Q: The target is a ribbon-helix-helix domain-containing protein, with this sequence: MQMRNIRVNGKRTSMKLMPVEWESLEEICTREHMTMSELVSKIDAERQDSDNLTGCVRVFALCYFRKAAGLSEPMPRHRAPETIAYAAE

The starting design is a 90-residue minibinder: PTKEEMEEREKLALKKTLVEIVDSGKMNYYVLAIIFIMLMELKDGEEAFRKILKELSPEQRKVVKENAEKIKEEDEDFKLLKRIVKEVLN

Structure prediction before any mutation:
Amino acid sequence: MQMRNIRVNGKRTSMKLMPVEWESLEEICTREHMTMSELVSKIDAERQDSDNLTGCVRVFALCYFRKAAGLSEPMPRHRAPETIAYAAE
Amino acid sequence: PTKEEMEEREKLALKKTLVEIVDSGKMNYYVLAIIFIMLMELKDGEEAFRKILKELSPEQRKVVKENAEKIKEEDEDFKLLKRIVKEVLN
Repeated sequence: MQMRNIRVNGKRTSMKLMPVEWESLEEICTREHMTMSELVSKIDAERQDSDNLTGCVRVFALCYFRKAAGLSEPMPRHRAPETIAYAAE
Repeated sequence: PTKEEMEEREKLALKKTLVEIVDSGKMNYYVLAIIFIMLMELKDGEEAFRKILKELSPEQRKVVKENAEKIKEEDEDFKLLKRIVKEVLN
């Protein structure tokens, strides 16, 4: 587990993810031309439940790469995120 | 639906996700790791992962093996992932 402090919607937030999870988010940031703070802030704003942010980020990353691979069906327990354009370029 | 039914549906969705991304040619090691972590959160998730791997074609197995080898982290979850891949896809 690797801890990072990031600003999420103007609030300083501490998150613990595994290095591979951070790498997946960094790849998404690169593809979408976003900072980590911008990406996580959009995920946080789209949370539907009282789920913790770490769980939401993990599911988002999986859904992102499913869509980037051309897969149409979202995960059964989560809606596709609407605030982030998937890289078509 | 019961909690048990919901978890079985999630296992099937994770299996479908794994297979479809492998078949798309766009599997990467961090997606494989995330799928594994999500499975381990479910009851009997390790058994579910083993079953998924046993059902893979030789071509699908090659992709999974290559991506499992790319995971450099030494966390217990990824040690388990690599051990399962070696045991089932040997």

Where do they meet?

A: The target's site is mostly helical. Its M18, P19, V20, L62 and F65 offer nonpolar surface, alongside acidic E21, E23 and E27 and basic R58 and R66. The binder faces it mainly with helices 1 and 2 and the loop before helix 5. Every structure and change in binding here is computed, not measured.

Q: Take the best binder at each step as the parent sequence. Does Y29->P reduce binding to the target?

A: Yes, predicted binding falls sharply. Binder Y29, in helix 2, rests against target V20 and hydrogen-bonds to target E23. The variant has no reliable bound arrangement. Proline removes the phenol group and probably distorts the helix too.

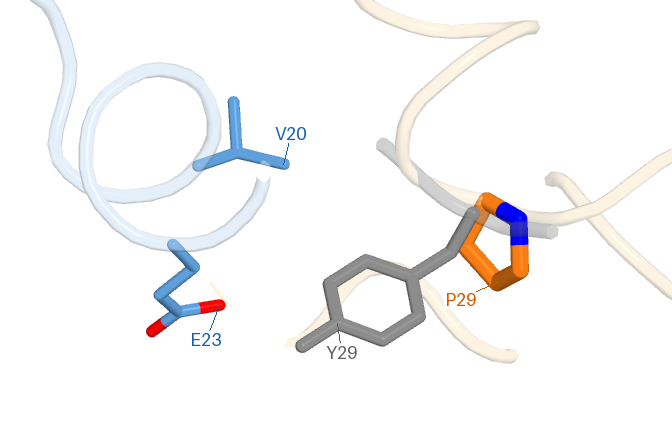
Y29->P beside target V20 and E23, with the old side chain gray, the new one orange and target residues blue. Each close-up shows one of several predicted models, with close polar atoms joined by dashes; only those that persist from model to model count as bonds in the text.

Q: Compared with the parent sequence, does K26->G improve binding?

A: No, predicted binding is on a par, so K26 stays. This binder loop lysine hydrogen-bonds to the backbone of target A68 and touches A69. Glycine does neither, but binder S24 now meets target A69, which may compensate.

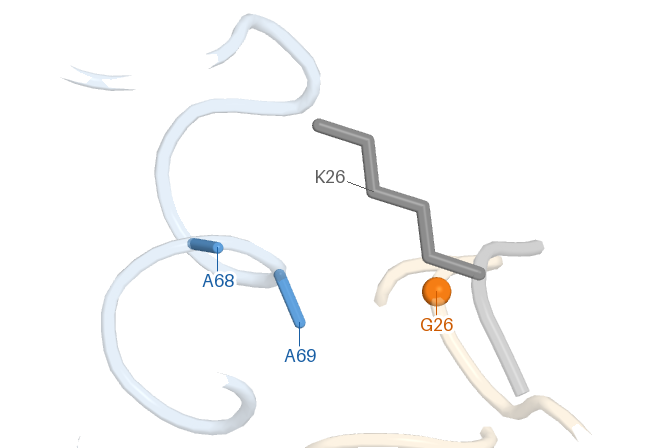
K26->G with target A68 and A69.

Q: Could Y30->Q give the binder a tighter hold?

A: No, the modelled hold is looser. Binder Y30, in helix 2, spans target V20, S24, E27 and F65. The variant cannot be placed with confidence, but glutamine presumably covers that patch less well than a broad ring.

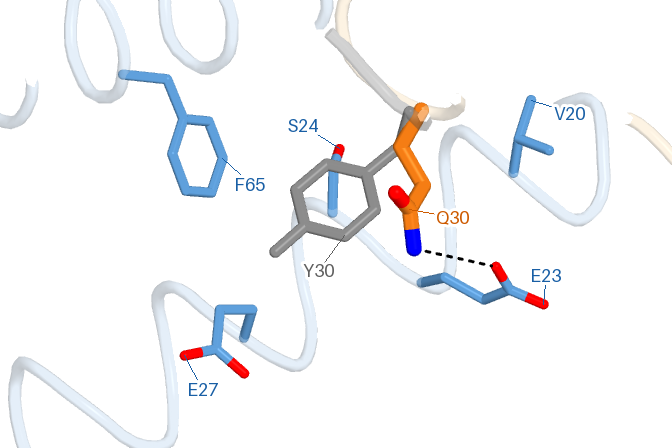
Y30->Q with target V20, E23, S24, E27 and F65.

Q: Does the variant with I34->V and E73->Y weaken or strengthen the association?

A: It weakens it, in the prediction. Binder I34, in helix 2, only grazes target E21, S24, R58 and A61. Binder E73, in a loop, lies against target P19 and V20 and hydrogen-bonds to the latter's backbone. The new contacts are uncertain, and neither mutation can be blamed alone.

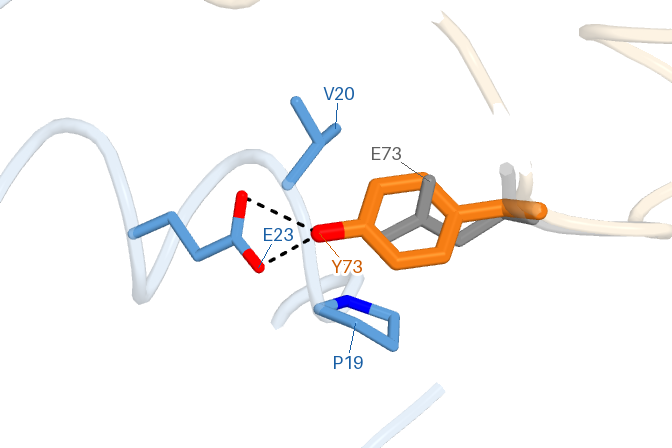
E73->Y with target P19, V20 and E23.

Q: Label E73->I alone as gain, loss or neutral for binding.

A: Neutral, as computed, and it is not kept. Isoleucine gives up the glutamate's contacts, but also removes a negative charge close to target E23. Those effects may cancel.

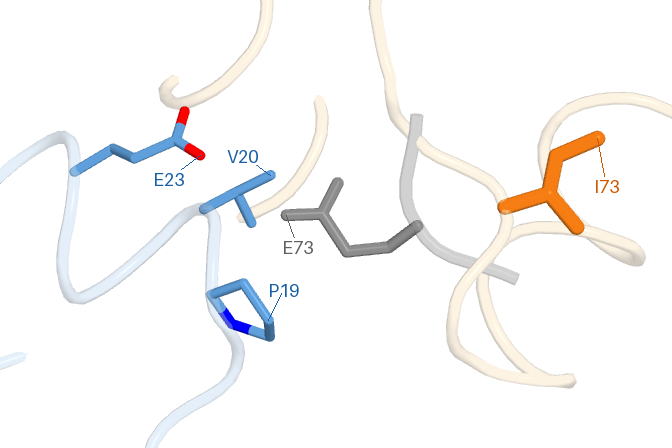
E73->I with target P19, V20 and E23.

Q: How do N28->I and I34->S together alter the interaction?

A: The predicted interaction is diminished. Binder N28, in a loop, just brushes target F65, and binder I34 also makes only light contact. With no dependable placement for the variant, those faint contacts do not explain the loss.

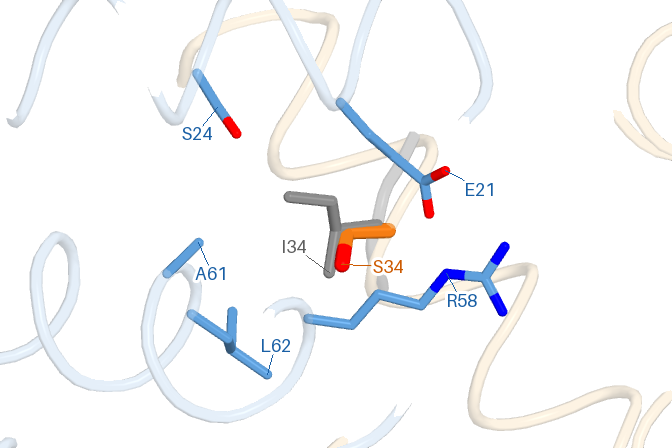
I34->S with target E21, S24, R58, A61 and L62.

Q: Does V31->W reduce binding?

A: Yes, a large reduction is predicted. Binder V31, in helix 2, sits against target F65. The variant's position is unresolved, but tryptophan is probably too bulky for a space that suits valine.

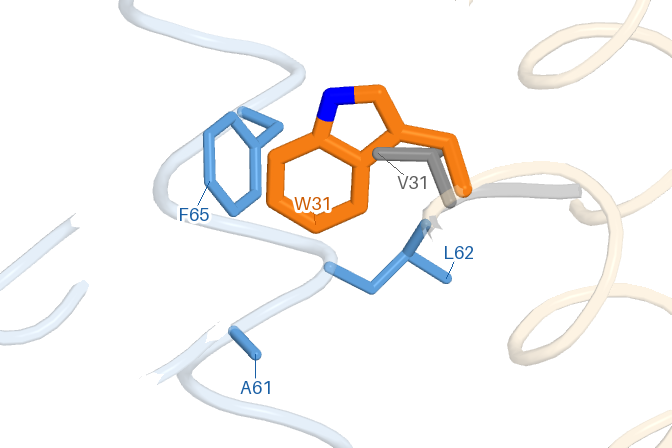
V31->W laid onto the parent's pose, with target A61, L62 and F65.

Q: Against the parent sequence, does I21->A with Y30->G improve binding?

A: No, computed binding declines. Binder I21, in helix 1, leans on target R66, while binder Y30 covers the patch between target V20 and F65. No trustworthy complex emerges. Both mutations strip away packing surface, though their shares cannot be separated.

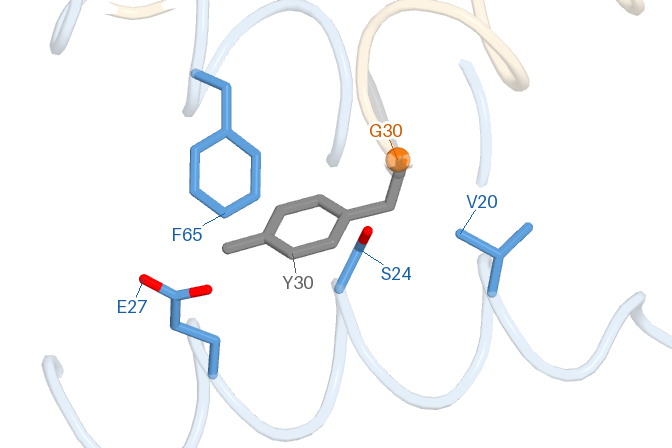
Y30->G with target V20, S24, E27 and F65.

Q: Could I37->S tighten the hold?

A: Yes, a tighter hold is predicted, and this becomes the parent sequence. In helix 2, binder I37 presses against target M18 and E21. Serine instead hydrogen-bonds to target E21 and touches R58, so a small hydroxyl seems to suit this charged spot. Binder I34 also settles against target R58 and A61, and binder Y30 reaches target E23. In helix 1, however, binder K16 loses its salt bridge to target E73, and binder T17 lets go of target R66.

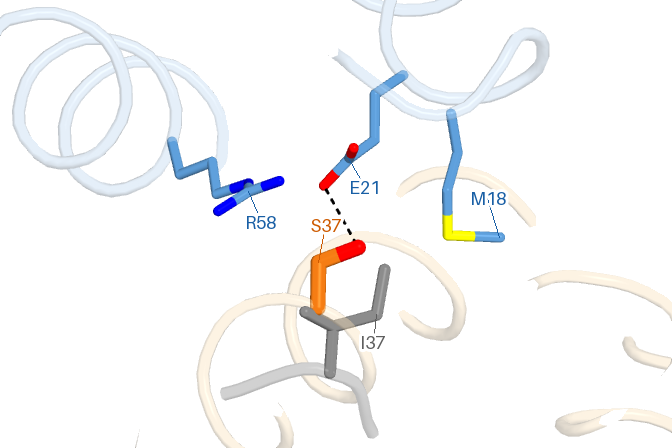
I37->S with target M18, E21 and R58.

Q: Does Y30->H weaken or strengthen the association?

A: It greatly weakens the modelled association. In the parent, binder Y30 touches target V20, E23, S24, E27 and F65, whereas the variant has no clear placement. Histidine is aromatic too, but may be too small and polar to substitute.

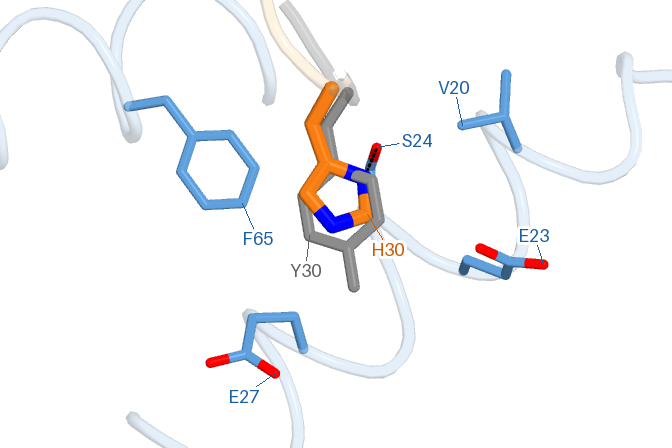
Y30->H with target V20, E23, S24, E27 and F65.

Q: Is R9->E a gain, a loss or neutral?

A: Neutral by prediction, so R9 stays. This arginine in binder helix 1 has no lasting target contact, while glutamate forms a salt bridge with target R77. A peripheral ion pair may add little because water competes for both charges.

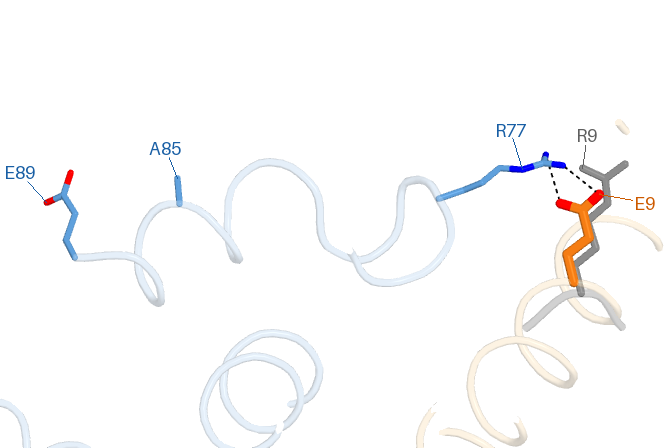
R9->E with target R77, A85 and E89.

Q: State how A33->N alters the interaction.

A: The computed interaction is greatly diminished. Binder A33, in helix 2, puts its methyl group against target V20. The variant's contacts are unknown, but a larger, polar amide probably fits poorly against that valine.

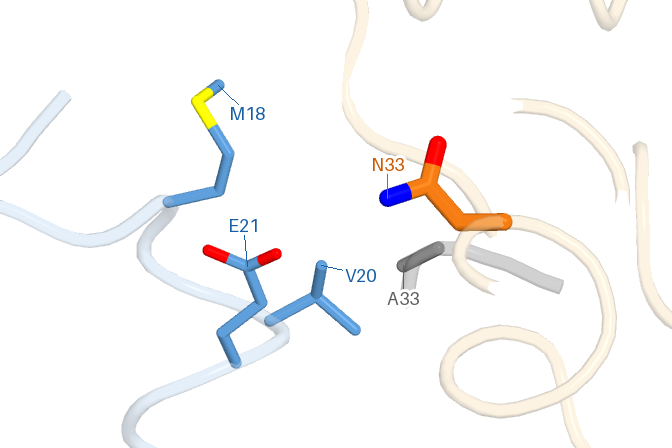
A33->N with target M18, V20 and E21.

Q: Does K26->D reduce binding?

A: Yes, it is predicted to. Both residues touch target A69 from the binder's loop, but binder M38 loses contact with target L62. Since glycine is tolerated here in the starting design, the cost may come from adding aspartate more than from losing lysine.

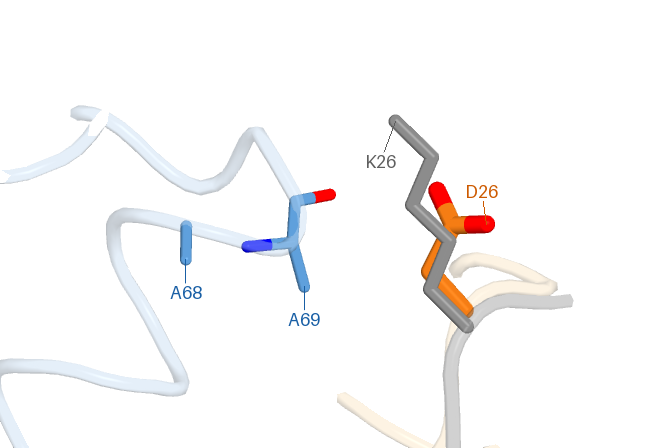
K26->D with target A68 and A69.

Q: Compared with the parent sequence, does Y29->K with Y30->H improve binding?

A: No, predicted binding declines steeply. The pair replaces the binder tyrosine that hydrogen-bonds to target E23 and the one that reaches target F65, leaving no convincing complex. Y30->H alone already causes a large drop, so this says little about the lysine.

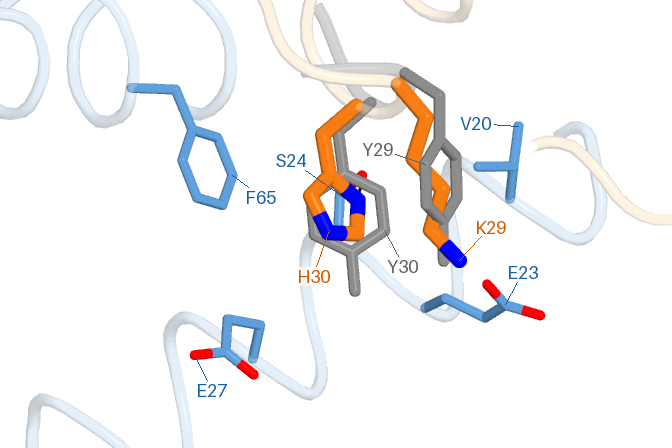
Y29->K and Y30->H with target V20, E23, S24, E27 and F65.

Q: Could V22->I give a tighter hold?

A: Yes, the computed hold is tighter, and I22 joins S37 in the parent sequence. Neither valine nor isoleucine at this position in binder helix 1 keeps contact with the target, so contacts do not explain the gain. Better packing within the binder is one possibility.

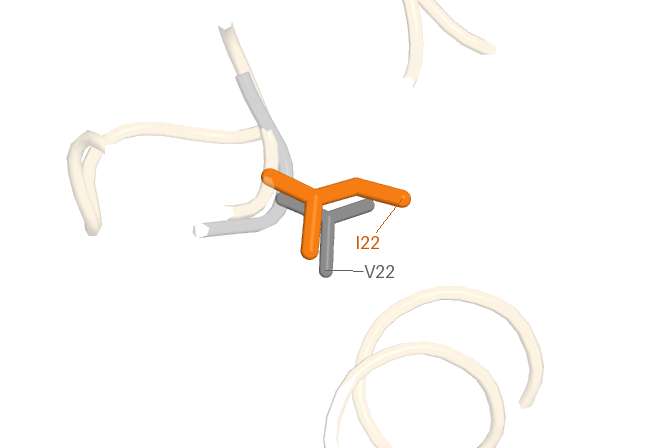
V22->I, with no target residue close enough to be drawn.

Q: Do S37->Q and E41->S weaken or strengthen the association?

A: They are predicted to weaken it greatly. In binder helix 2, Q37 touches target M18, E21 and R58 but lacks serine's hydrogen bond to E21. Binder S41 loses the glutamate's salt bridge to target R58. Binder E73 gains contact with target P19, apparently too little to compensate. Either lost polar link could matter.

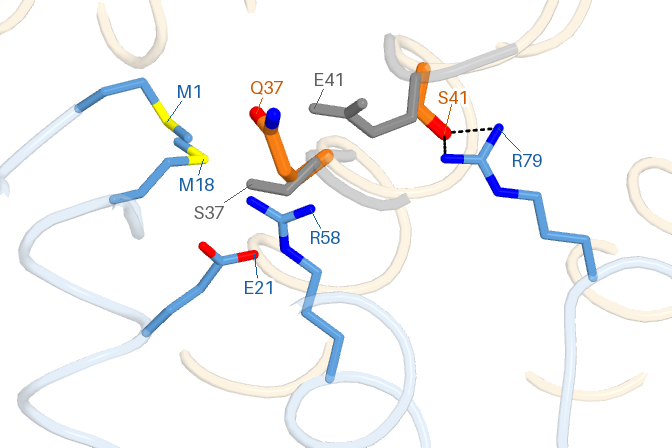
S37->Q and E41->S with target M1, M18, E21, R58 and R79.

Q: Label Y30->K as gain, loss or neutral.

A: A large predicted loss. Lysine might seem suited to target E23 and E27, but the variant finds no well-defined position. The binder's tyrosine also covers target V20 and F65, which a flexible, charged chain probably does poorly.

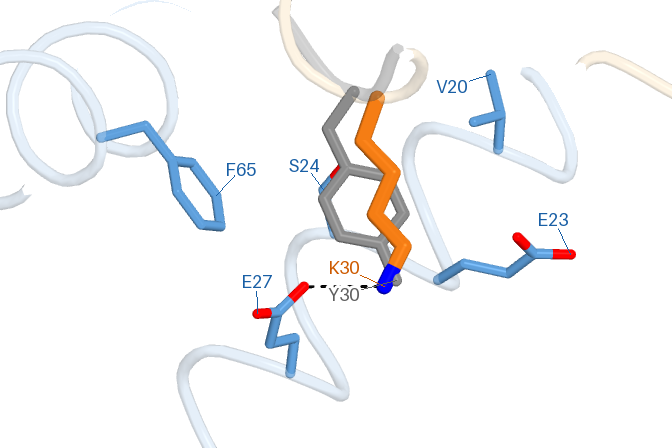
Y30->K with target V20, E23, S24, E27 and F65.

Q: How do Y29->K and F78->S together alter the interaction?

A: The predicted interaction is greatly enhanced, and both enter the parent sequence. Binder K29 still lies against target V20 and replaces the hydrogen bond to target E23 with a salt bridge. In helix 5, binder F78 rests on target M18, whereas serine only skims M18 and P19. New contacts join binder A33 to target M18, binder I71 to target V20, and binder E74 to target P19. Charge pairing and a closer fit may both help, but neither mutation is tested alone.

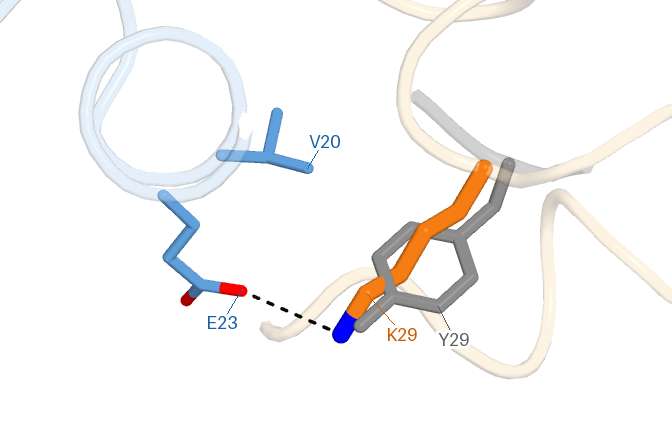
Y29->K with target V20 and E23.

Q: Does M6->F with Y30->D reduce binding?

A: Yes, modelled binding falls. In helix 1, binder F6 reaches target H78, where methionine has no stable contact. Binder D30 hydrogen-bonds to target S24 and still touches F65, but gives up target V20, E23 and E27. Binder I34 gains target L62 and F65, while binder K29 loses its salt bridge and binder I71 leaves target V20. Aspartate may be unwelcome beside the target's glutamates, though its effect is not isolated.

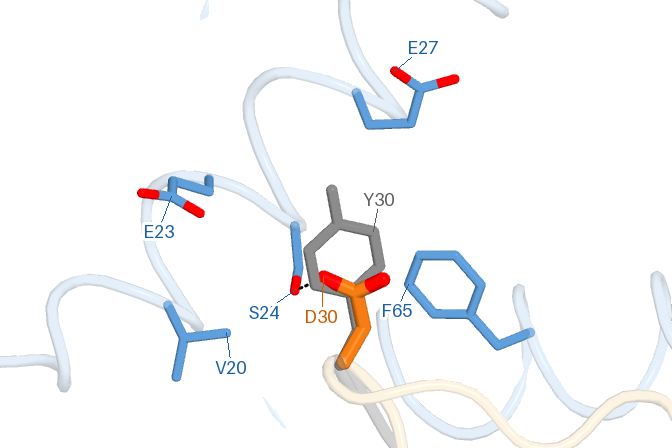
Y30->D with target V20, E23, S24, E27 and F65.

Q: Which variant ranks best overall?

A: The one carrying V22->I, Y29->K, I37->S and F78->S. It is predicted to bind far better than the start, with a confidently modelled interface.

Its sequence is: PTKEEMEEREKLALKKTLVEIIDSGKMNKYVLAIIFSMLMELKDGEEAFRKILKELSPEQRKVVKENAEKIKEEDEDSKLLKRIVKEVLN

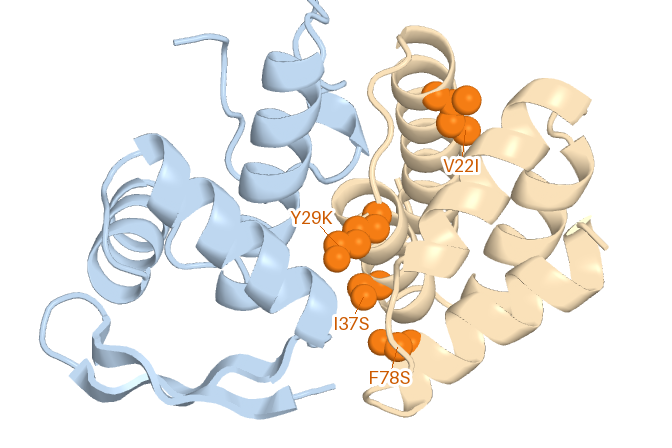
The final complex, with the target pale blue, the binder pale orange and side chains that differ from the start as orange spheres.

Q: What does this target want from a binder?

A: The predictions favor an interface carried by binder helix 2. They favor tyrosine at binder position 30, spanning target V20 and F65, with compact nonpolar neighbors: valine at 31 and alanine at 33. Binder I34, I35 and M38 extend that packing over target R58, A61 and L62.

Around it, they favor polar partners for the target's charges: binder S37 for target E21, binder E41 for target R58, and binder K29 for target E23. Only the serine's benefit is isolated, and the lysine's gain comes together with a small serine at binder position 78. Isoleucine is preferred at binder position 22, away from the interface.

On the binder, they disfavor proline at 29, bulk at 31, asparagine at 33, aspartate at 26, losing the polar links at 37 and 41 together, and every tested replacement of Y30.